# Replacements in a nanobody modelled against a Rugamonas DUF6916 protein

The target is a DUF6916 domain-containing protein from Rugamonas, possibly a single domain of it: MLPHAQAHTCAYFTALLNQHFQLPGSEGVVLQLIAAEPRGAALPGREAFSLLFSGPQPPLPQQIYTLRSEAAGTLEIFLVPVAGVGAAIHYEAVFS

The starting binder is a nanobody (VHH): EVQLVESGGGLVQAGGSLRLSCVASGITIRNNFLAWYRQPPGNERDWVATIGRGLTFYADSVKGRFTVSRDNAKNTLYLQMNSLEPEDTATYYCWDNNNNIWGQGTLVTVSS

Folding the sequences together gives this model.
Amino acid sequence: MLPHAQAHTCAYFTALLNQHFQLPGSEGVVLQLIAAEPRGAALPGREAFSLLFSGPQPPLPQQIYTLRSEAAGTLEIFLVPVAGVGAAIHYEAVFS
Amino acid sequence: EVQLVESGGGLVQAGGSLRLSCVASGITIRNNFLAWYRQPPGNERDWVATIGRGLTFYADSVKGRFTVSRDNAKNTLYLQMNSLEPEDTATYYCWDNNNNIWGQGTLVTVSS
């Protein structure tokens, strides 16, 4: 049984590093979370951080995606393709 | 009526160059996520290149040889193909991801 919904914190995603996420709306596409980084000075009571995902070619357009894994259940995350690195496409998600 | 129409295909010798065009009508392609795909004879359709807002992406097999670009004034997507090889022989299709619309394809044949 996957954990029920939890607040989206940098620590939460750091525990999910290297996990693979399926995209139900994009058959055959799997993304791997490869980085979770705090971003500068966060406002009191608000955490700012970014995530980096790696996925296959071809690049997906920027939009909100449903991501699914056994560890995290279902997440909805706005992803932006930011680089091609070798055969991989990197995507950034920014939380603030 | 919405359509994408490819042109510029033809027969070319290995080492040569071709420029493909994909003209959009009935939609504006400005800032759309656009791509070129190709289907070699008897094979599945393969991704070639993508142009999004400010970024371009290429399949490894064409990187350094092919360039994707967009002319917003002409509502046209281009694929410049240099140093063509026989394995580049395929029907080339343009695709607008935002509208999920494909062109009819243009045949490129590269002879040795």
């Amino acid at each position: 049984m996957l954990p029920h919904a939890q607040a989206h914190t940098c620590a939460y995603f750091t525990a999910l590093l290297n996990q693979h996420f399926q995209l139900p709306g994009s058959e055959g596409v799997v993304l791997q979370l490869i980085a979770a980084e705090p971003r500068g000075a966060a406002l009191p009571g608000r955490e700012a951080f970014s995530l980096l995902f790696s996925g296959p070619q071809p690049p997906l357009p920027q939009q909100i995606y449903t991501l699914r894994s056994e560890a995290a259940g279902t997440l909805e995350i706005f992803l932006v393709p930011v680089a091609g690195v070798g055969a991989a496409i990197h995507y950034e998600a920014v939380f603030s | 009526e919405v359509q994408l129409v490819e042109s510029g295909g033809g027969l070319v010798q290995a080492g040569g160059s071709l420029r493909l065009s994909c003209v959009a009508s009935g939609i504006t392609i400005r800032n759309n996520f656009l791509a070129w795909y190709r289907q070699p004879p008897g094979n599945e359709r393969d991704w070639v290149a993508t142009i999004g807002r400010g970024l371009t992406f290429y399949a490894d097999s064409v990187k350094g040889r092919f360039t994707v670009s967009r002319d917003n004034a002409k509502n046209t997507l281009y694929l410049q193909m240099n140093s063509l090889e026989p394995e580049d022989t395929a029907t080339y299709y343009c695709w607008d991801n935002n509208n999920n619309i494909w062109g009819q394809g243009t045949l490129v044949t590269v002879s040795s």

The site comprises the target's proline-rich loop around Q57, P58, P59, L60 and P61, and neighbouring strands carrying P81, V82, A83 and I89. Numbering is sequential along each chain and follows no antibody scheme. All structures are computed, and each change in binding reflects how a model rates the predicted interface, with nothing measured. Every candidate is built on, and compared with, the current lead, initially the starting nanobody.

## CDR2 and the flanking binder loops

The first candidate combines F57W and A59P in CDR2 and is predicted to be strongly deleterious. In the starting design, binder F57 lies against target P59, P81, A83 and I89, while binder A59 only grazes target Q57. The model cannot place the variant with confidence. A larger ring may fit poorly, or proline may strain the backbone, but the two effects cannot be separated.

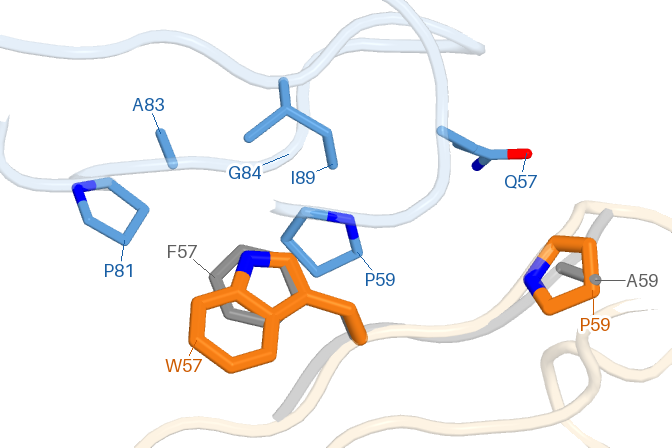
F57W and A59P are laid onto the earlier pose near target Q57, P59, P81 and I89, with old side chains gray, new ones orange and target residues blue. Only one of the repeated predictions is pictured each time, with dashes for its possible hydrogen bonds; the description keeps to bonds found in a majority of the models.

With T28D, G54D and N97Y together, the modelled interaction gets stronger, and this candidate becomes the current lead. Binder positions 28 in CDR1 and 54 in CDR2 have no persistent target contact before or after. In CDR3, Y97 rests on target P61, as N97 did. Aromatic faces generally pair well with proline rings, which offers a plausible explanation, although the gain belongs to the three replacements jointly.

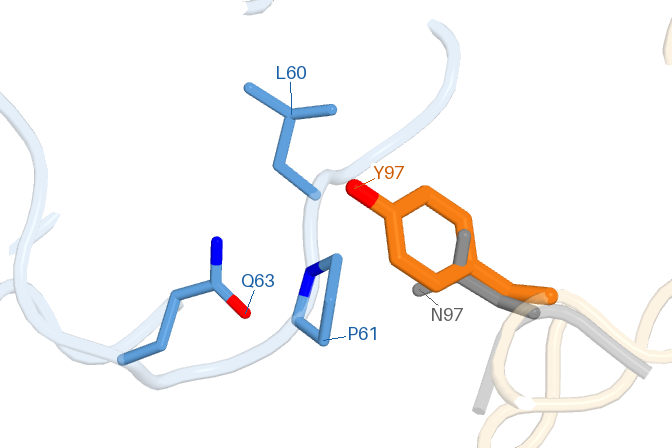
N97Y is shown beside target L60, P61 and Q63.

The CDR2 replacement L55I is predicted to be beneficial and is carried forward. Both side chains touch target V82, so the contacts alone do not explain the gain. Isoleucine is similarly hydrophobic but branches closer to the backbone, which may suit the valine surface or steady the binder loop.

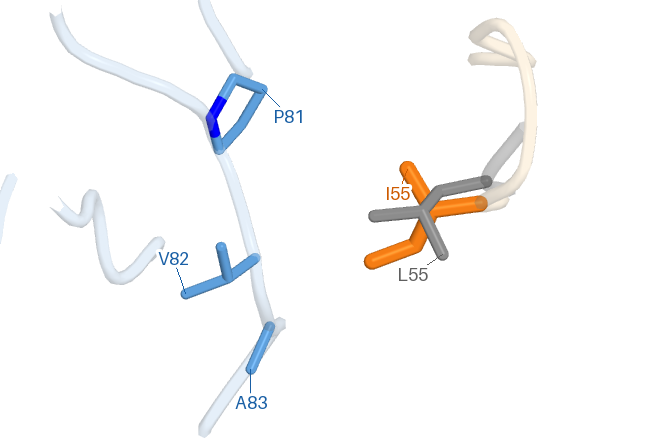
L55I is shown with target P81, V82 and A83.

## Binder positions around target P59

Pairing F33L in CDR1 with R53L in CDR2 makes the modelled interaction much weaker. In the current lead, binder F33 covers target P59, L60 and P61, whereas binder R53 has no consistent partner. No reliable pose emerges for the variant. Leucine may be a poor substitute for a flat ring along this loop, though removing the arginine could also matter.

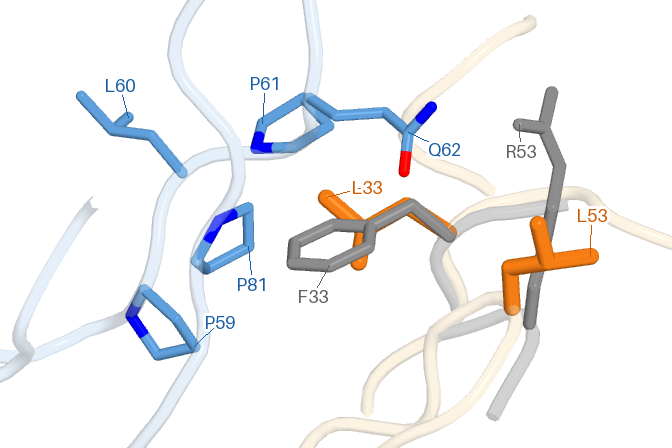
F33L and R53L are overlaid on the earlier pose near target P59, L60, P61 and Q62.

The next candidate carries I55L and F57S, a combination predicted to be strongly deleterious. The binder adopts a different pose, with L55 meeting target G84 in place of V82. Binder F57 had spanned target P59, P81, A83, G84 and I89, but S57 instead forms a hydrogen bond to target Q57. A small polar side chain presumably cannot cover that nonpolar patch, although this candidate also undoes the favourable isoleucine.

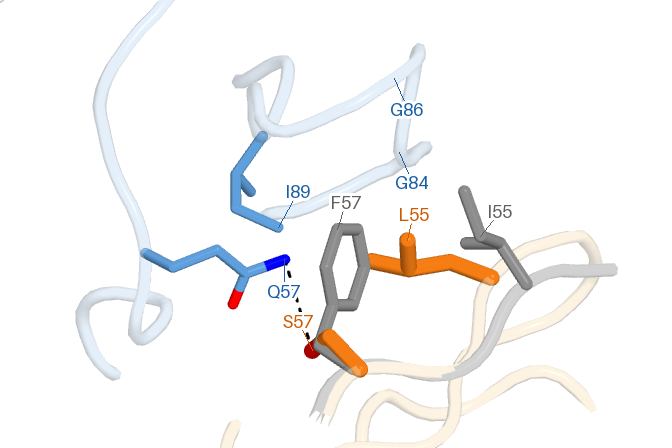
F57S and I55L are shown with the old binder laid onto the new pose, near target Q57, G84, G86 and I89.

When F57V is made alone, the modelled interaction becomes much weaker. The contacts of binder F57, from target P59 across to I89, give way to an uncertain placement of the whole binder. Valine is nonpolar but short, which suggests that hydrophobicity is insufficient here without the ring's reach.

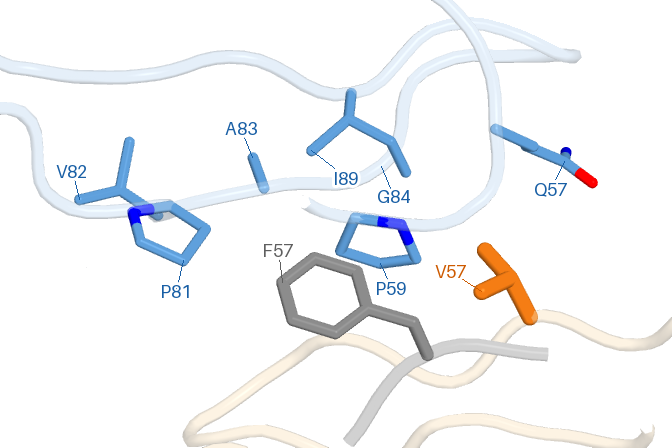
F57V is shown among target P59, P81, A83, G84 and I89.

F33I together with the CDR2 replacement T50W is predicted to be highly deleterious. Binder F33 and T50 both touch target P59 in the current lead, and the variant has no dependable pose. Losing a ring at one position and adding a bulky one at the other could each disturb the fit around this proline.

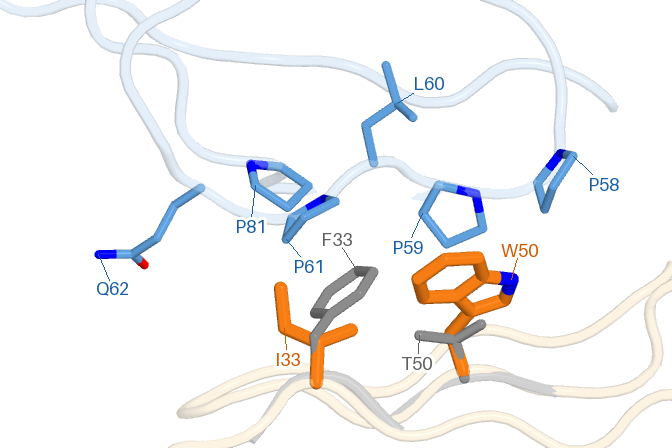
F33I and T50W are laid onto the earlier pose beside target P58, P59, L60 and P61.

On its own, T50L greatly weakens the modelled interaction. Binder T50 sits against target P59, but with leucine the model finds no convincing arrangement. Binder W47, F33 and F57 also converge on that proline, so there may be little room for anything larger than threonine. Loss of the hydroxyl is another possible cause, and both readings would fit T50W too.

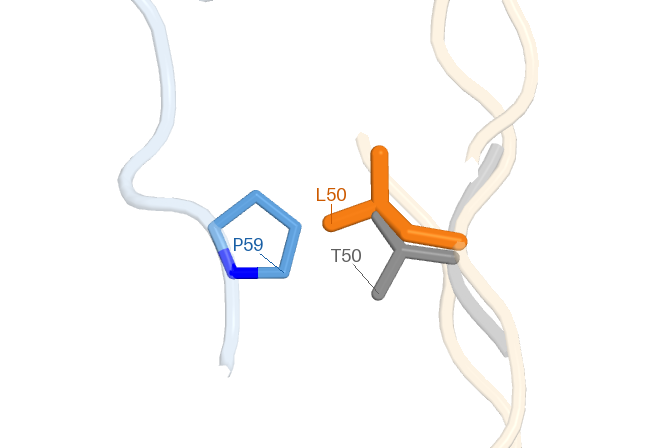
T50L is shown next to target P59.

A candidate with F33E and F57W is also predicted to be strongly deleterious. It alters both the binder ring on target P59 through P61 and the ring reaching toward target I89, and its pose is unresolved. Glutamate would bring a charge against a nonpolar surface, which is usually costly. Tryptophan again comes with another replacement, leaving its own effect unknown.

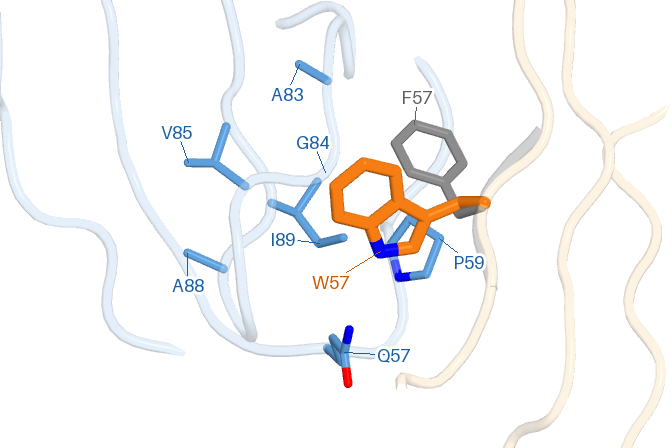
F57W is overlaid on the earlier pose near target P59, A83, G84 and I89.

## Binder position 52 and the surrounding interface

Introducing G52F in CDR2 strengthens the modelled interaction, and the candidate becomes the current lead. Binder G52 had no lasting contact, whereas F52 lies against target Q62 and P81. The ring probably fills space that glycine left open between the target's loop and strand. Hydrogen bonds also appear from the backbone of binder Y58 to target Q57, as in the starting design, and from binder Y97 to target Q63.

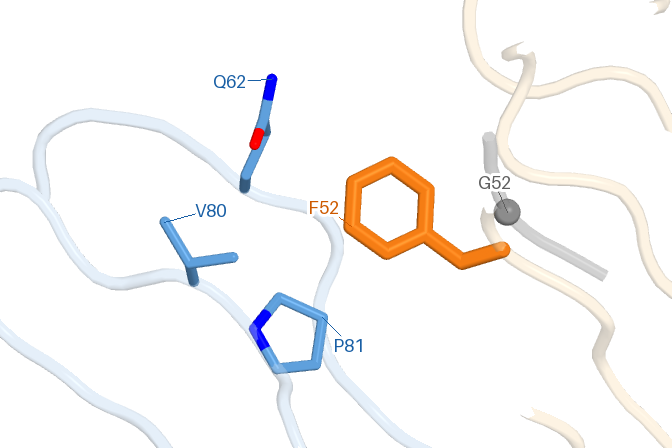
G52F is shown with target Q62, V80 and P81.

Combining F33M, F57S and Y97W is predicted to be severely deleterious. The replacements remove both binder phenylalanines around target P59, along with the tyrosine that touches target P61 and hydrogen-bonds to target Q63. The variant cannot be positioned reliably. This agrees with earlier losses involving binder positions 33 and 57, but reveals little about any one replacement.

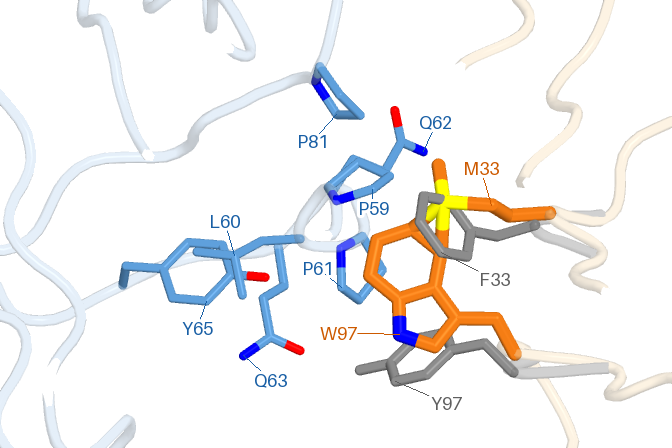
F33M and Y97W are laid onto the earlier pose near target P59, L60, P61 and Q63.

With F33Q alone, the modelled interaction gets weaker. Binder Q33 still reaches target P61 but loses the contacts F33 made with target P59 and L60. The hydrogen bond from binder Y97 to target Q63 also disappears. A flexible polar side chain appears to cover this loop less well than a broad nonpolar ring.

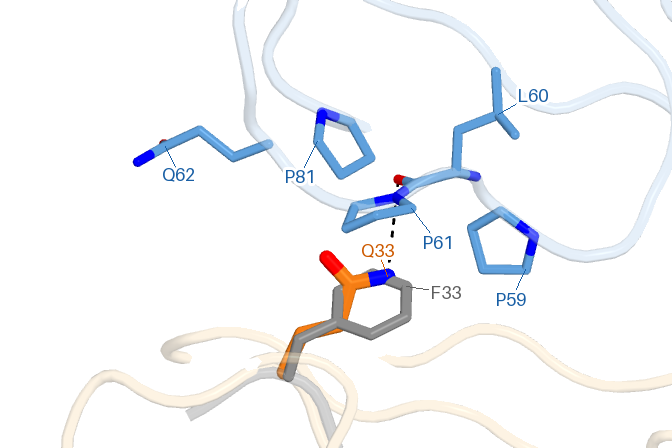
F33Q is shown beside target P59, L60 and P61.

The single replacement F57M is predicted to be strongly deleterious. Binder M57 keeps target P59, P81, A83 and I89 but loses G84, while binder D60 in the framework gains a contact with target A87. Such modest changes do not readily account for so large a drop. Methionine may reach much the same residues without matching the close fit of a rigid, flat ring.

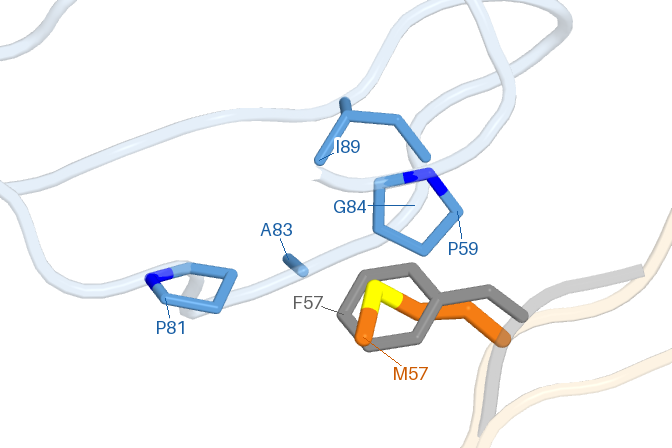
F57M is shown among target P59, P81, A83, G84 and I89.

F57L likewise leaves the modelled interaction much weaker. Binder L57 retains target P59 and A83 but gives up P81, G84 and I89. Binder W47 now touches target I89, and the backbone hydrogen bond from binder Y58 to target Q57 is lost. Together with valine and methionine, this suggests that the patch selects for shape as well as nonpolar character.

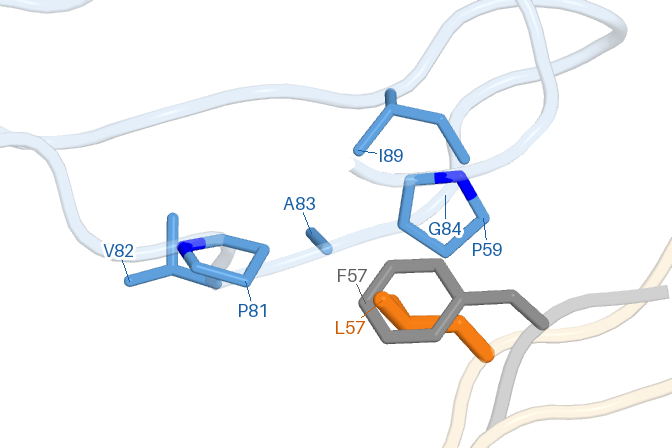
F57L is shown with target P59, P81, A83, G84 and I89.

The pair F33T and F57Y is predicted to be highly deleterious. Both original binder rings bear on target P59, and their replacement leaves no trustworthy pose. Threonine may be too small to cover the target loop, and tyrosine adds a hydroxyl in largely nonpolar surroundings. This candidate does not show whether tyrosine alone would be tolerated.

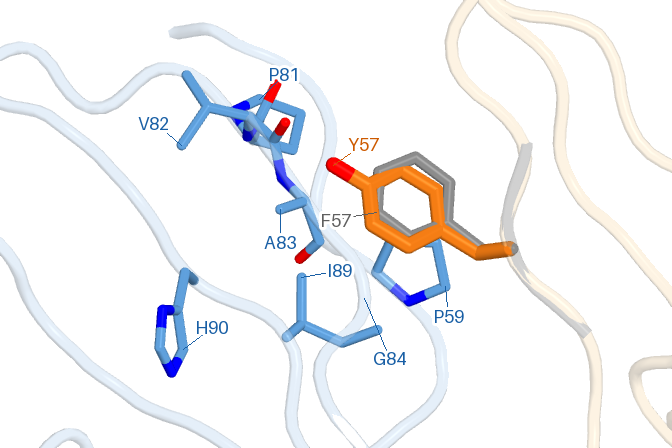
F57Y is overlaid on the earlier pose near target P59, P81, A83 and I89.

## Binder positions 58 and 97

With Y58I in CDR2 and Y97W in CDR3, the modelled interaction gets stronger, and both are retained. Binder I58 preserves the hydrogen bond to target Q57, which uses the binder backbone and so need not depend on tyrosine. Binder W97 stays on target P61 but lacks the hydrogen bond to target Q63. Binder D60 gains a backbone hydrogen bond to target Q57 and a contact with target A87. A broader ring on the proline or a closer framework approach may help, but neither replacement can be credited separately.

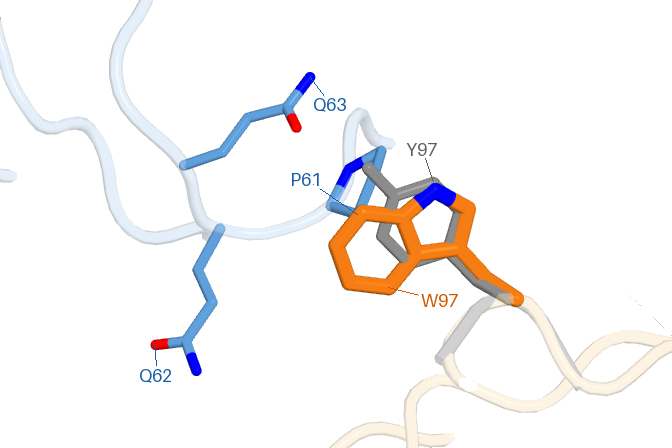
Y97W is shown beside target P61, Q62 and Q63.

## The resulting interface

This candidate is the best overall, with a confidently modelled interface and a much stronger predicted interaction than the starting design. It carries T28D, G52F, G54D, L55I, Y58I and N97W, the last by way of tyrosine.

Its sequence is: EVQLVESGGGLVQAGGSLRLSCVASGIDIRNNFLAWYRQPPGNERDWVATIFRDITFIADSVKGRFTVSRDNAKNTLYLQMNSLEPEDTATYYCWDWNNNIWGQGTLVTVSS

In this model, binder F52 also reaches target V80, binder R53 hydrogen-bonds to target Q62, and binder K63 hydrogen-bonds to the backbone of target G86.

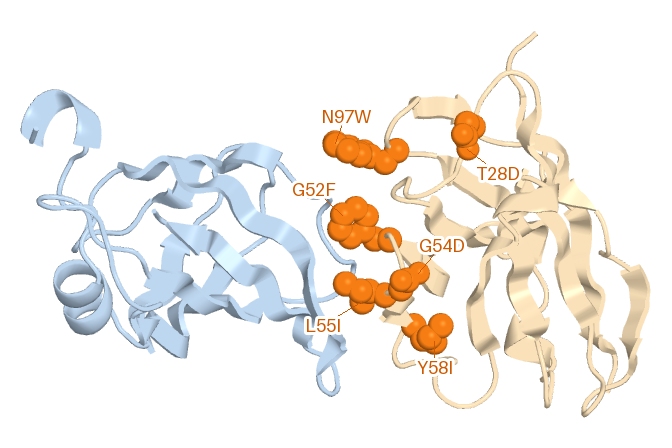
The whole final complex is shown with the target pale blue, the binder pale orange and side chains that differ from the start as orange spheres.

## What this target wants from a binder

The predictions favour aromatic side chains laid over the target's prolines and the adjoining nonpolar strand surface. Phenylalanine is preferred at binder position 57, spanning target P59 to I89, and at position 33, along target P59, L60 and P61. Another phenylalanine at position 52 extends the interface over target Q62, V80 and P81. Binder W47, never varied, lies along target Q57, P58 and P59. Tyrosine or tryptophan at binder position 97 accompanies predicted gains, though only in combination with other replacements.

Among smaller side chains, the predictions favour threonine at binder position 50 and isoleucine over leucine at position 55, against target V82. Hydrogen bonds to target Q57, Q62 and G86 border this core, while the one to target Q63 appears dispensable.

The changes to avoid, on these predictions, are aliphatic substitutes for binder F57, a polar substitute such as glutamine for binder F33, and added bulk at binder position 50. Every candidate that replaces F33, T50 or F57 weakens the modelled interaction, so the predictions favour keeping those residues and adding contact around them.